# Side-chain swaps in a minibinder against a MerR-type domain

An arginine stands out from a helix of the target, an HTH merR-type domain-containing protein from Acidimicrobiales, and meets both acidic and nonpolar side chains of a 67-residue minibinder. All structures and binding changes described here are computational predictions, untested by experiment.

Target sequence: MSGYLIAEVAQRTGFSTSALRFYEQNGLVRPGRTPAGYRRYDDEHLETLAFIGRAKGFGLTLDEITELLGLLDQDQCAPVQHRLKDLVDTKIAEAEQRIAELSSFTDELRRVAATLDNHTPDGPCDDTCGCTTDTHPAIVTLSPANHPGVPDTTVS

Starting binder: SEEKFDKIIKIVGDFFPNDMEEKGFKLLDKVKDEETAEEFFEKLELNDEQKKKKKKYLEKVIEVFKQ

Computed backbone of the complex, before any changes:
């Protein structure tokens, strides 16, 4: 007897039931049905879901995961490994790009902090203090939109 | 009903043509009426193009509940 209902699959895999239904609708997993019409998953479906979870952890998109699953259906391990390697290499390059951009941004912030430490007016704020009168558009232009990688939310 | 929820999943899937993060899916589990549908779309981090489309897709989800 091999059959799991959606709630048990969610518990075992860590996916929400919404995610499981979403992957079914997109053809990534095709569970069977009970006589009463409930979704029934087997061990092969759980293996597929575990693969999806790992691929998502690498930052692969739905289309990339669908492509890999299609190659797996062809029972040809070498093409799957080759394509996965290419996709992972692309993610590494993108991550390195984002690190460089954040490093550059961090360096800019350090320069601003150093400027503020070195220029502390003693009197009231007026036109002669440097706290409000610096026209350094490059410092005020904090737009990561001009960089290819917009900082994403980090999970930790 | 499961049929209505499957329709909602389809509409949300069309709004997010790429995958959605798990916290988004967990919020989607809670959508059961107009109020929770509004909360779902308000709590997501949306880019500028998605913000422009948000009202249209929220209306599609709400329409499922009127059936």

Each round applies one or more swaps to the parent sequence, the best binder up to that point.

## Helix contacts around target Arg21 and Ser18

In round 1, the Glu2Gln variant's predicted engagement with the target fades sharply. Binder Glu2, on helix 1, forms salt bridges with target Arg21 and Arg39, whereas the variant cannot be placed reliably. Glutamine keeps the length but lacks the charge, suggesting that this arginine pair needs an acidic partner.

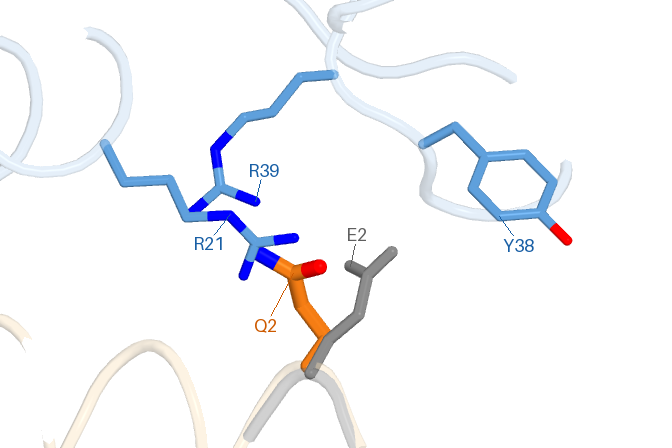
Glu2Gln overlaid on the parent pose, with the old side chain gray, the new one orange, and target Arg21, Tyr38 and Arg39 blue. The close-ups each come from a single predicted structure, whose polar contacts are dashed; the text goes by what most predictions agree on, which may be fewer bonds.

In round 2, with Phe5Lys/Asp19Glu/Asp29Glu, the binder's modelled hold is much weaker. In the parent, Phe5 rests against target Arg21, loop residue Asp19 bonds with target Tyr23 and Lys56, and Asp29 of helix 2 hydrogen-bonds to target Thr17 and Ser18. No dependable complex emerges. Lysine may repel the arginine, but the three effects cannot be separated.

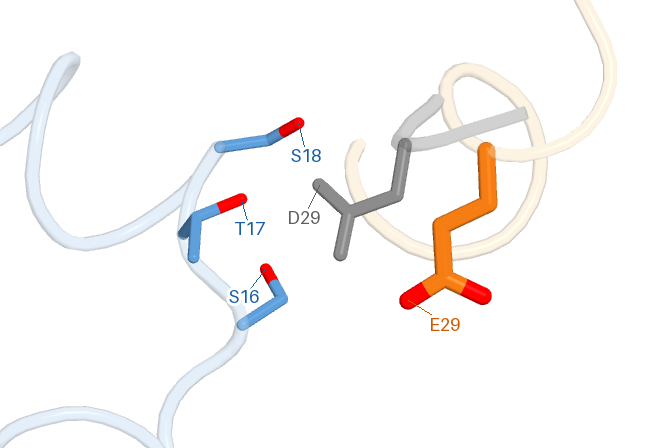
Asp29Glu with target Ser16, Thr17 and Ser18.

Carrying Phe5Ser/Pro17Phe/Leu28Asn, the computed complex of round 3 appears far less stable than the parent's. Binder Phe5 and Leu28 originally cover target Arg21 and Ser18, while Pro17 grazes target Leu62. The variant's placement is uncertain, perhaps because two nonpolar contact residues become smaller or more polar.

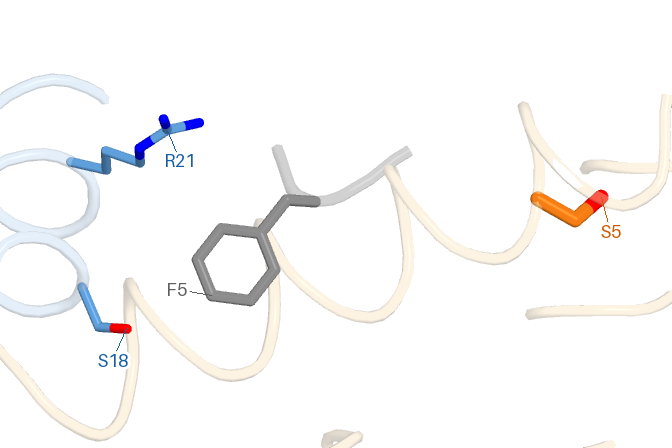
Phe5Ser overlaid on the parent pose, with target Ser18 and Arg21.

In round 4, the Ile9His swap severely compromises predicted affinity. Binder Ile9, on helix 1, nestles among target Ser18, Arg21, Phe22 and Gln25, and histidine yields no convincing arrangement. A flat, polar ring probably fits poorly where a branched aliphatic group sat.

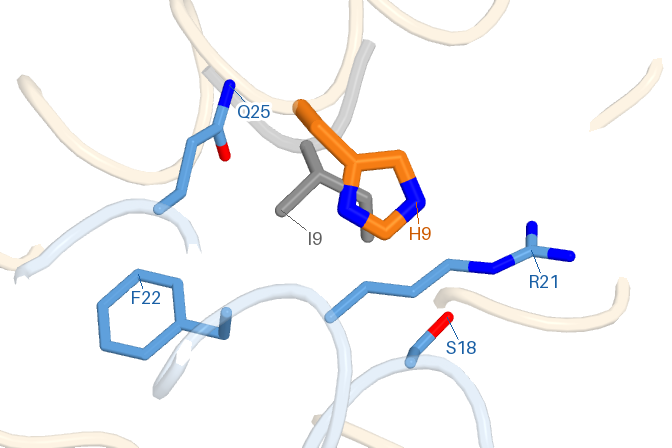
Ile9His with target Ser18, Arg21, Phe22 and Gln25.

For Phe5Leu/Lys26Arg/Asp29Leu in round 5, the prediction is a large loss of affinity. Binder Phe5 normally leans on target Arg21, and Lys26 only brushes target Ser16. The new contacts are unresolved, but leucine cannot reproduce the side-chain hydrogen bonds from Asp29 to target Thr17 and Ser18, a plausible part of the cost.

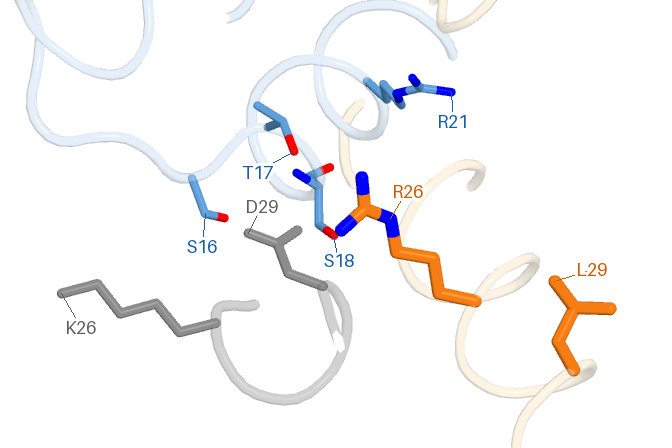
Asp29Leu and Lys26Arg overlaid on the parent pose, with target Ser16, Thr17, Ser18 and Arg21.

## The loop facing target Tyr23 and Lys56

In round 6, the Asp19Leu/Glu21Ile/Lys23Ser variant's engagement is expected to fall steeply. The swaps remove the salt bridge from binder Asp19 to target Lys56, along with a like-charge approach of Glu21 to target Asp152; binder Lys23 has no lasting contact. With no trustworthy bound structure, the cause remains open.

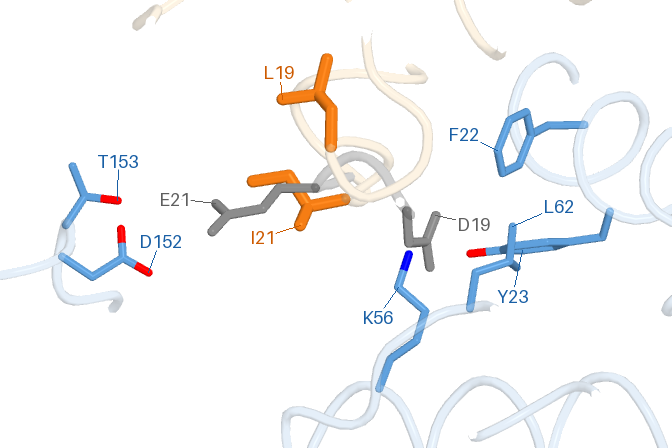
Asp19Leu and Glu21Ile overlaid on the parent pose, with target Phe22, Tyr23, Lys56, Leu62, Asp152 and Thr153.

In round 7, with Asp19Met, the binder's predicted hold is stronger. Methionine gives up aspartate's polar bonds to target Tyr23 and Lys56 and instead lies against both, as well as target Phe22 and Leu62. Binder Glu22 now supplies a salt bridge to Lys56. A flexible nonpolar chain seems to suit this largely hydrophobic patch; the earlier leucine may have suffered from its shape or its companion swaps. Asp19Met enters the parent sequence.

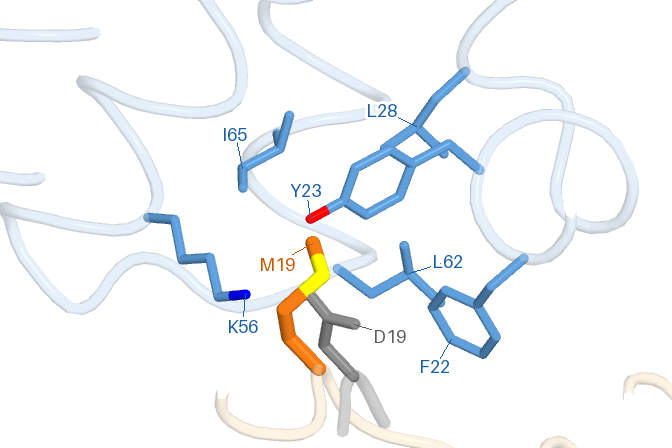
Asp19Met with target Phe22, Tyr23, Leu28, Lys56, Leu62 and Ile65.

Carrying Met19Glu, the modelled complex of round 8 appears less stable than the parent's. Glutamate loses methionine's packing and merely skims target Leu60 and Thr61. The bridge from binder Glu22 to target Lys56 also disappears, as does a backbone hydrogen bond from Glu2 to target Arg21. The patch apparently prefers a nonpolar chain to a carboxylate, and Met19 stays.

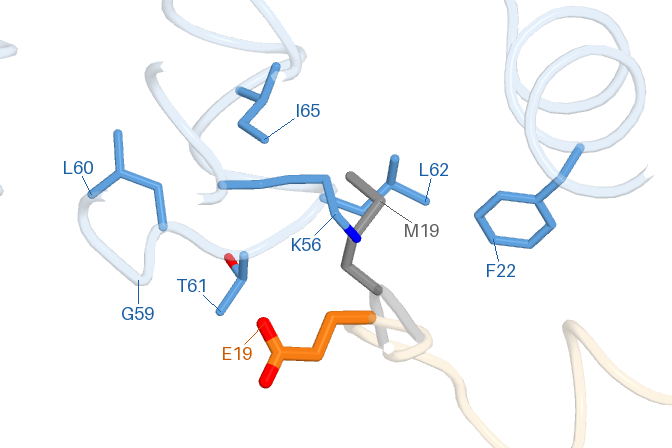
Met19Glu with target Phe22, Lys56, Gly59, Leu60, Thr61, Leu62 and Ile65.

## Helix 1 and its surroundings

In round 9, Glu2Asp/Lys26Ser/Lys66Asn greatly reduces computed affinity. In the current parent, Glu2 reaches both target Arg21 and Arg39, but the shorter aspartate pairs with Arg21 alone. Binder position 26 loses its light touch on target Ser16, and Asp29 loses a hydrogen bond to target Thr17. Binder position 66 remains out of contact. Reduced reach may contribute, though it is not tested alone.

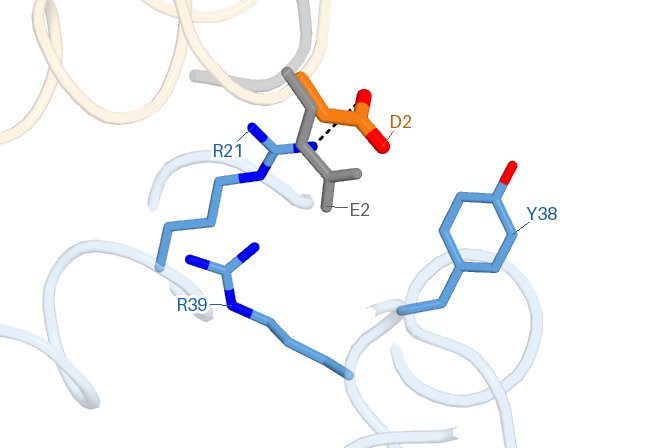
Glu2Asp with target Arg21, Tyr38 and Arg39.

For Lys10Ser/Gly13Asp/Asp48Lys in round 10, the predicted outcome is a heavy loss of affinity. Binder Ser10 still hydrogen-bonds to target Gln25, while Asp13 presses on target Phe22, which glycine scarcely reached. Binder position 48 has no steady partner, and Glu2 loses its backbone bond to target Arg21. Placing a carboxylate against an aromatic ring may be one penalty.

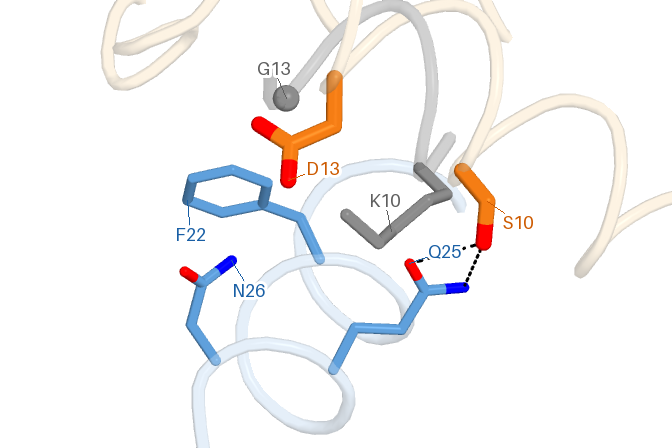
Gly13Asp and Lys10Ser with target Phe22, Gln25 and Asn26.

In round 11, the Ile9Ser/Phe16Trp/Asp29Tyr variant's computed engagement drops sharply. No clear binding mode remains. Serine offers little of binder Ile9's packing surface, tyrosine is unlikely to match Asp29's bonds to target Thr17 and Ser18, and tryptophan adds bulk where Phe16 grazed target Phe22. Any of these could matter.

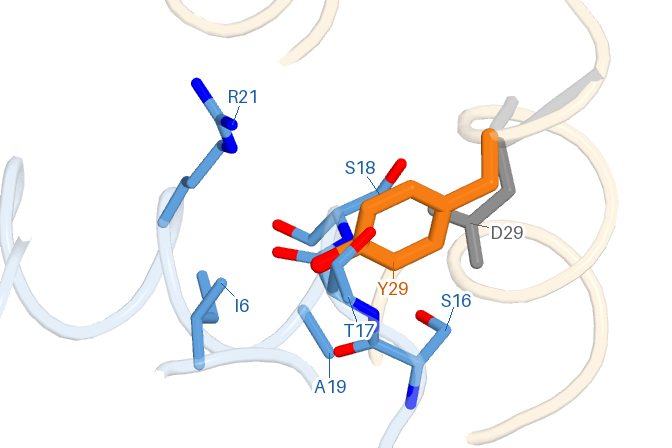
Asp29Tyr overlaid on the parent pose, with target Ile6, Ser16, Thr17, Ser18, Ala19 and Arg21.

## The rim of the interface

In round 12, with Val12Leu/Lys26Ser/Glu49Tyr, the binder's expected hold is far weaker. Of the original residues, only Lys26 even brushes the target, at Ser16, yet the variant finds no reliable position. The contacts do not explain this result.

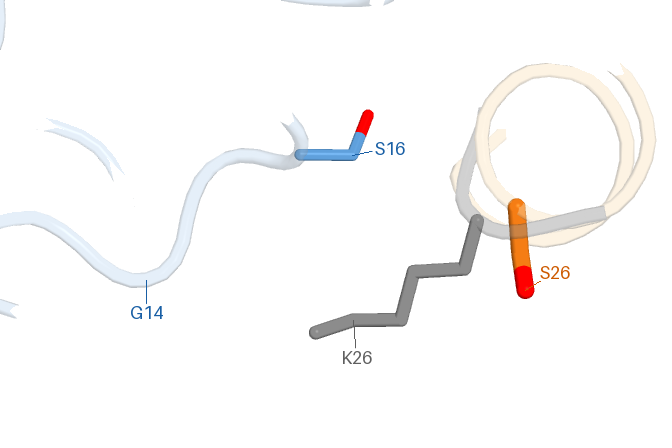
Lys26Ser with target Gly14 and Ser16.

Carrying Met20Ile, the predicted complex of round 13 appears less stable than the parent's. This loop position keeps its backbone hydrogen bond to target Lys56, but neighboring binder Met19 loses contact with target Phe22. Isoleucine branches close to the backbone and may shift the loop.

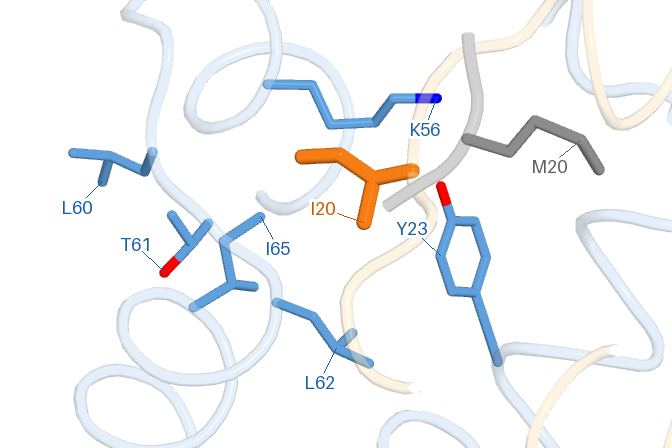
Met20Ile with target Tyr23, Lys56, Leu60, Thr61, Leu62 and Ile65.

In round 14, the Lys10Asn swap strongly compromises modelled affinity. The backbone hydrogen bond to target Gln25 survives, but binder Glu2 loses its backbone bond to target Arg21, and Met19 leaves target Phe22. The effect may be indirect, since asparagine, like the serine tried here, favors helices less than lysine does.

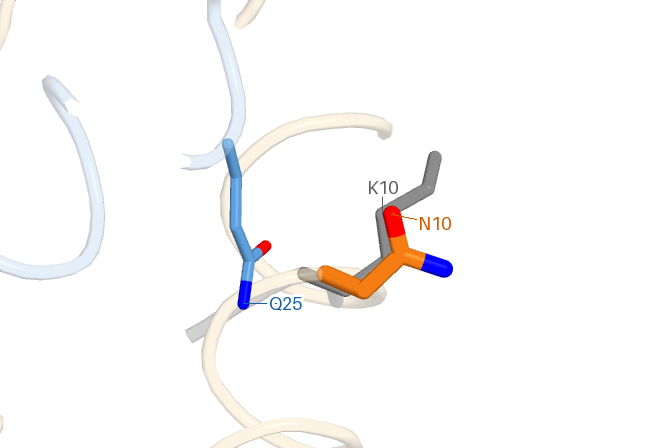
Lys10Asn with target Gln25.

## Both helices around target Phe22

For Gly13Phe/Glu21Thr/Phe25Asn in round 15, a large loss of affinity is predicted. Binder Phe25, on helix 2, covers target Ser18, Ala19 and Phe22, whereas Gly13 and Glu21 only skirt target Phe22 and Lys56, respectively. The variant has no well-defined bound geometry. Loss of the ring at position 25 and crowding at position 13 are both possible causes.

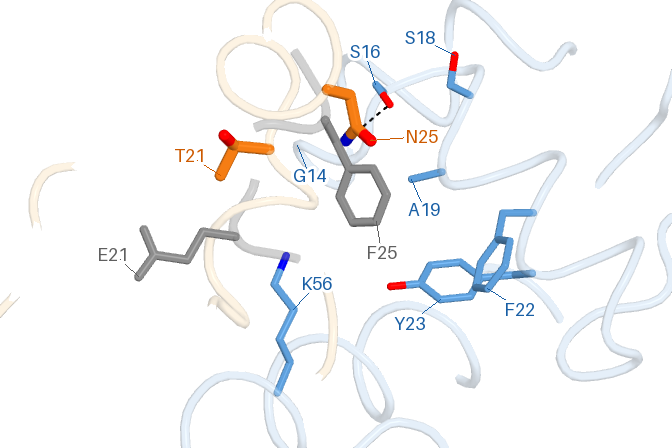
Phe25Asn and Glu21Thr with target Gly14, Ser16, Ser18, Ala19, Phe22, Tyr23 and Lys56.

In round 16, the Phe5Pro/Ile9Val/Glu22Asp variant's predicted engagement intensifies. Binder Pro5 still rests on target Arg21, and Val9 retains isoleucine's partners. Asp22 keeps the salt bridge to target Lys56 but releases target Phe15 and Ser16. Binder Glu2 loses its backbone bond to Arg21, so that bond seems dispensable. Smaller side chains of similar character may seat the helices better, although no single swap can be credited. All three are kept.

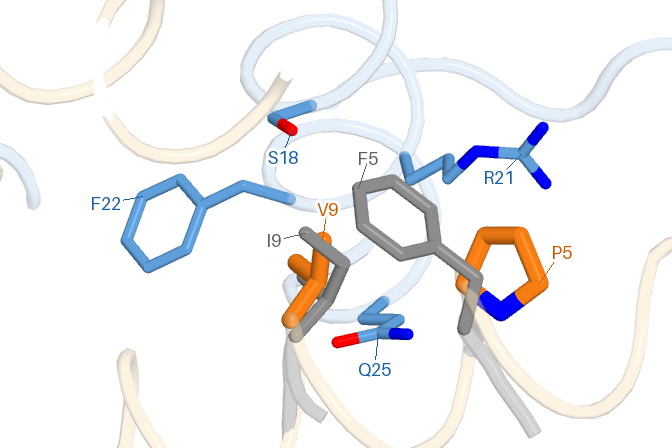
Ile9Val and Phe5Pro with target Ser18, Arg21, Phe22 and Gln25.

## The whole interface

The best design carries Phe5Pro/Ile9Val/Asp19Met/Glu22Asp and is predicted to bind far better than the starting binder.

Final binder: SEEKPDKIVKIVGDFFPNMMEDKGFKLLDKVKDEETAEEFFEKLELNDEQKKKKKKYLEKVIEVFKQ

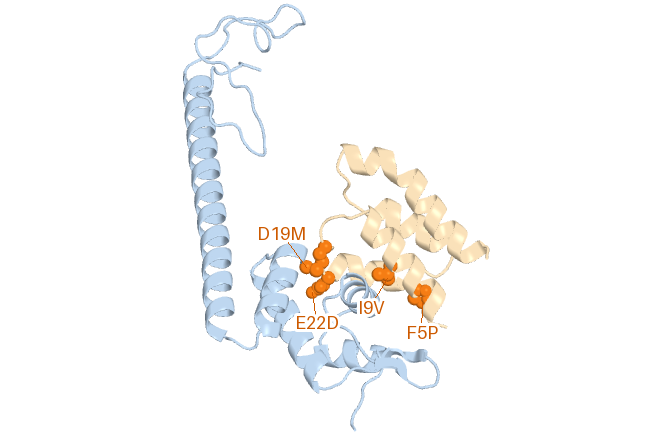
The final complex, with the target pale blue, the binder pale orange and side chains that differ from the start as orange spheres.

The predictions favor a nonpolar center flanked by acids. In the center, binder Val9 and Phe25 cover target Ser18 and Phe22, supported by Pro5 on target Arg21 and Leu28 on Ser18. Methionine at binder position 19, the only improvement isolated by a single swap, spans target Phe22, Tyr23, Lys56 and Leu62. On the flanks, binder Glu2 and Asp6 (never varied) pair with target Arg21 and Arg39, Asp22 pairs with target Lys56, and Asp29 hydrogen-bonds to target Thr17 and Ser18.

Single swaps in the binder argue against neutralizing Glu2 and against histidine at 9, asparagine at 10, glutamate at 19 or isoleucine at 20. With less certainty, because the evidence comes from combined swaps, the predictions also favor keeping glycine at 13, an aromatic ring at 25, lysine at 26 and aspartate at 29.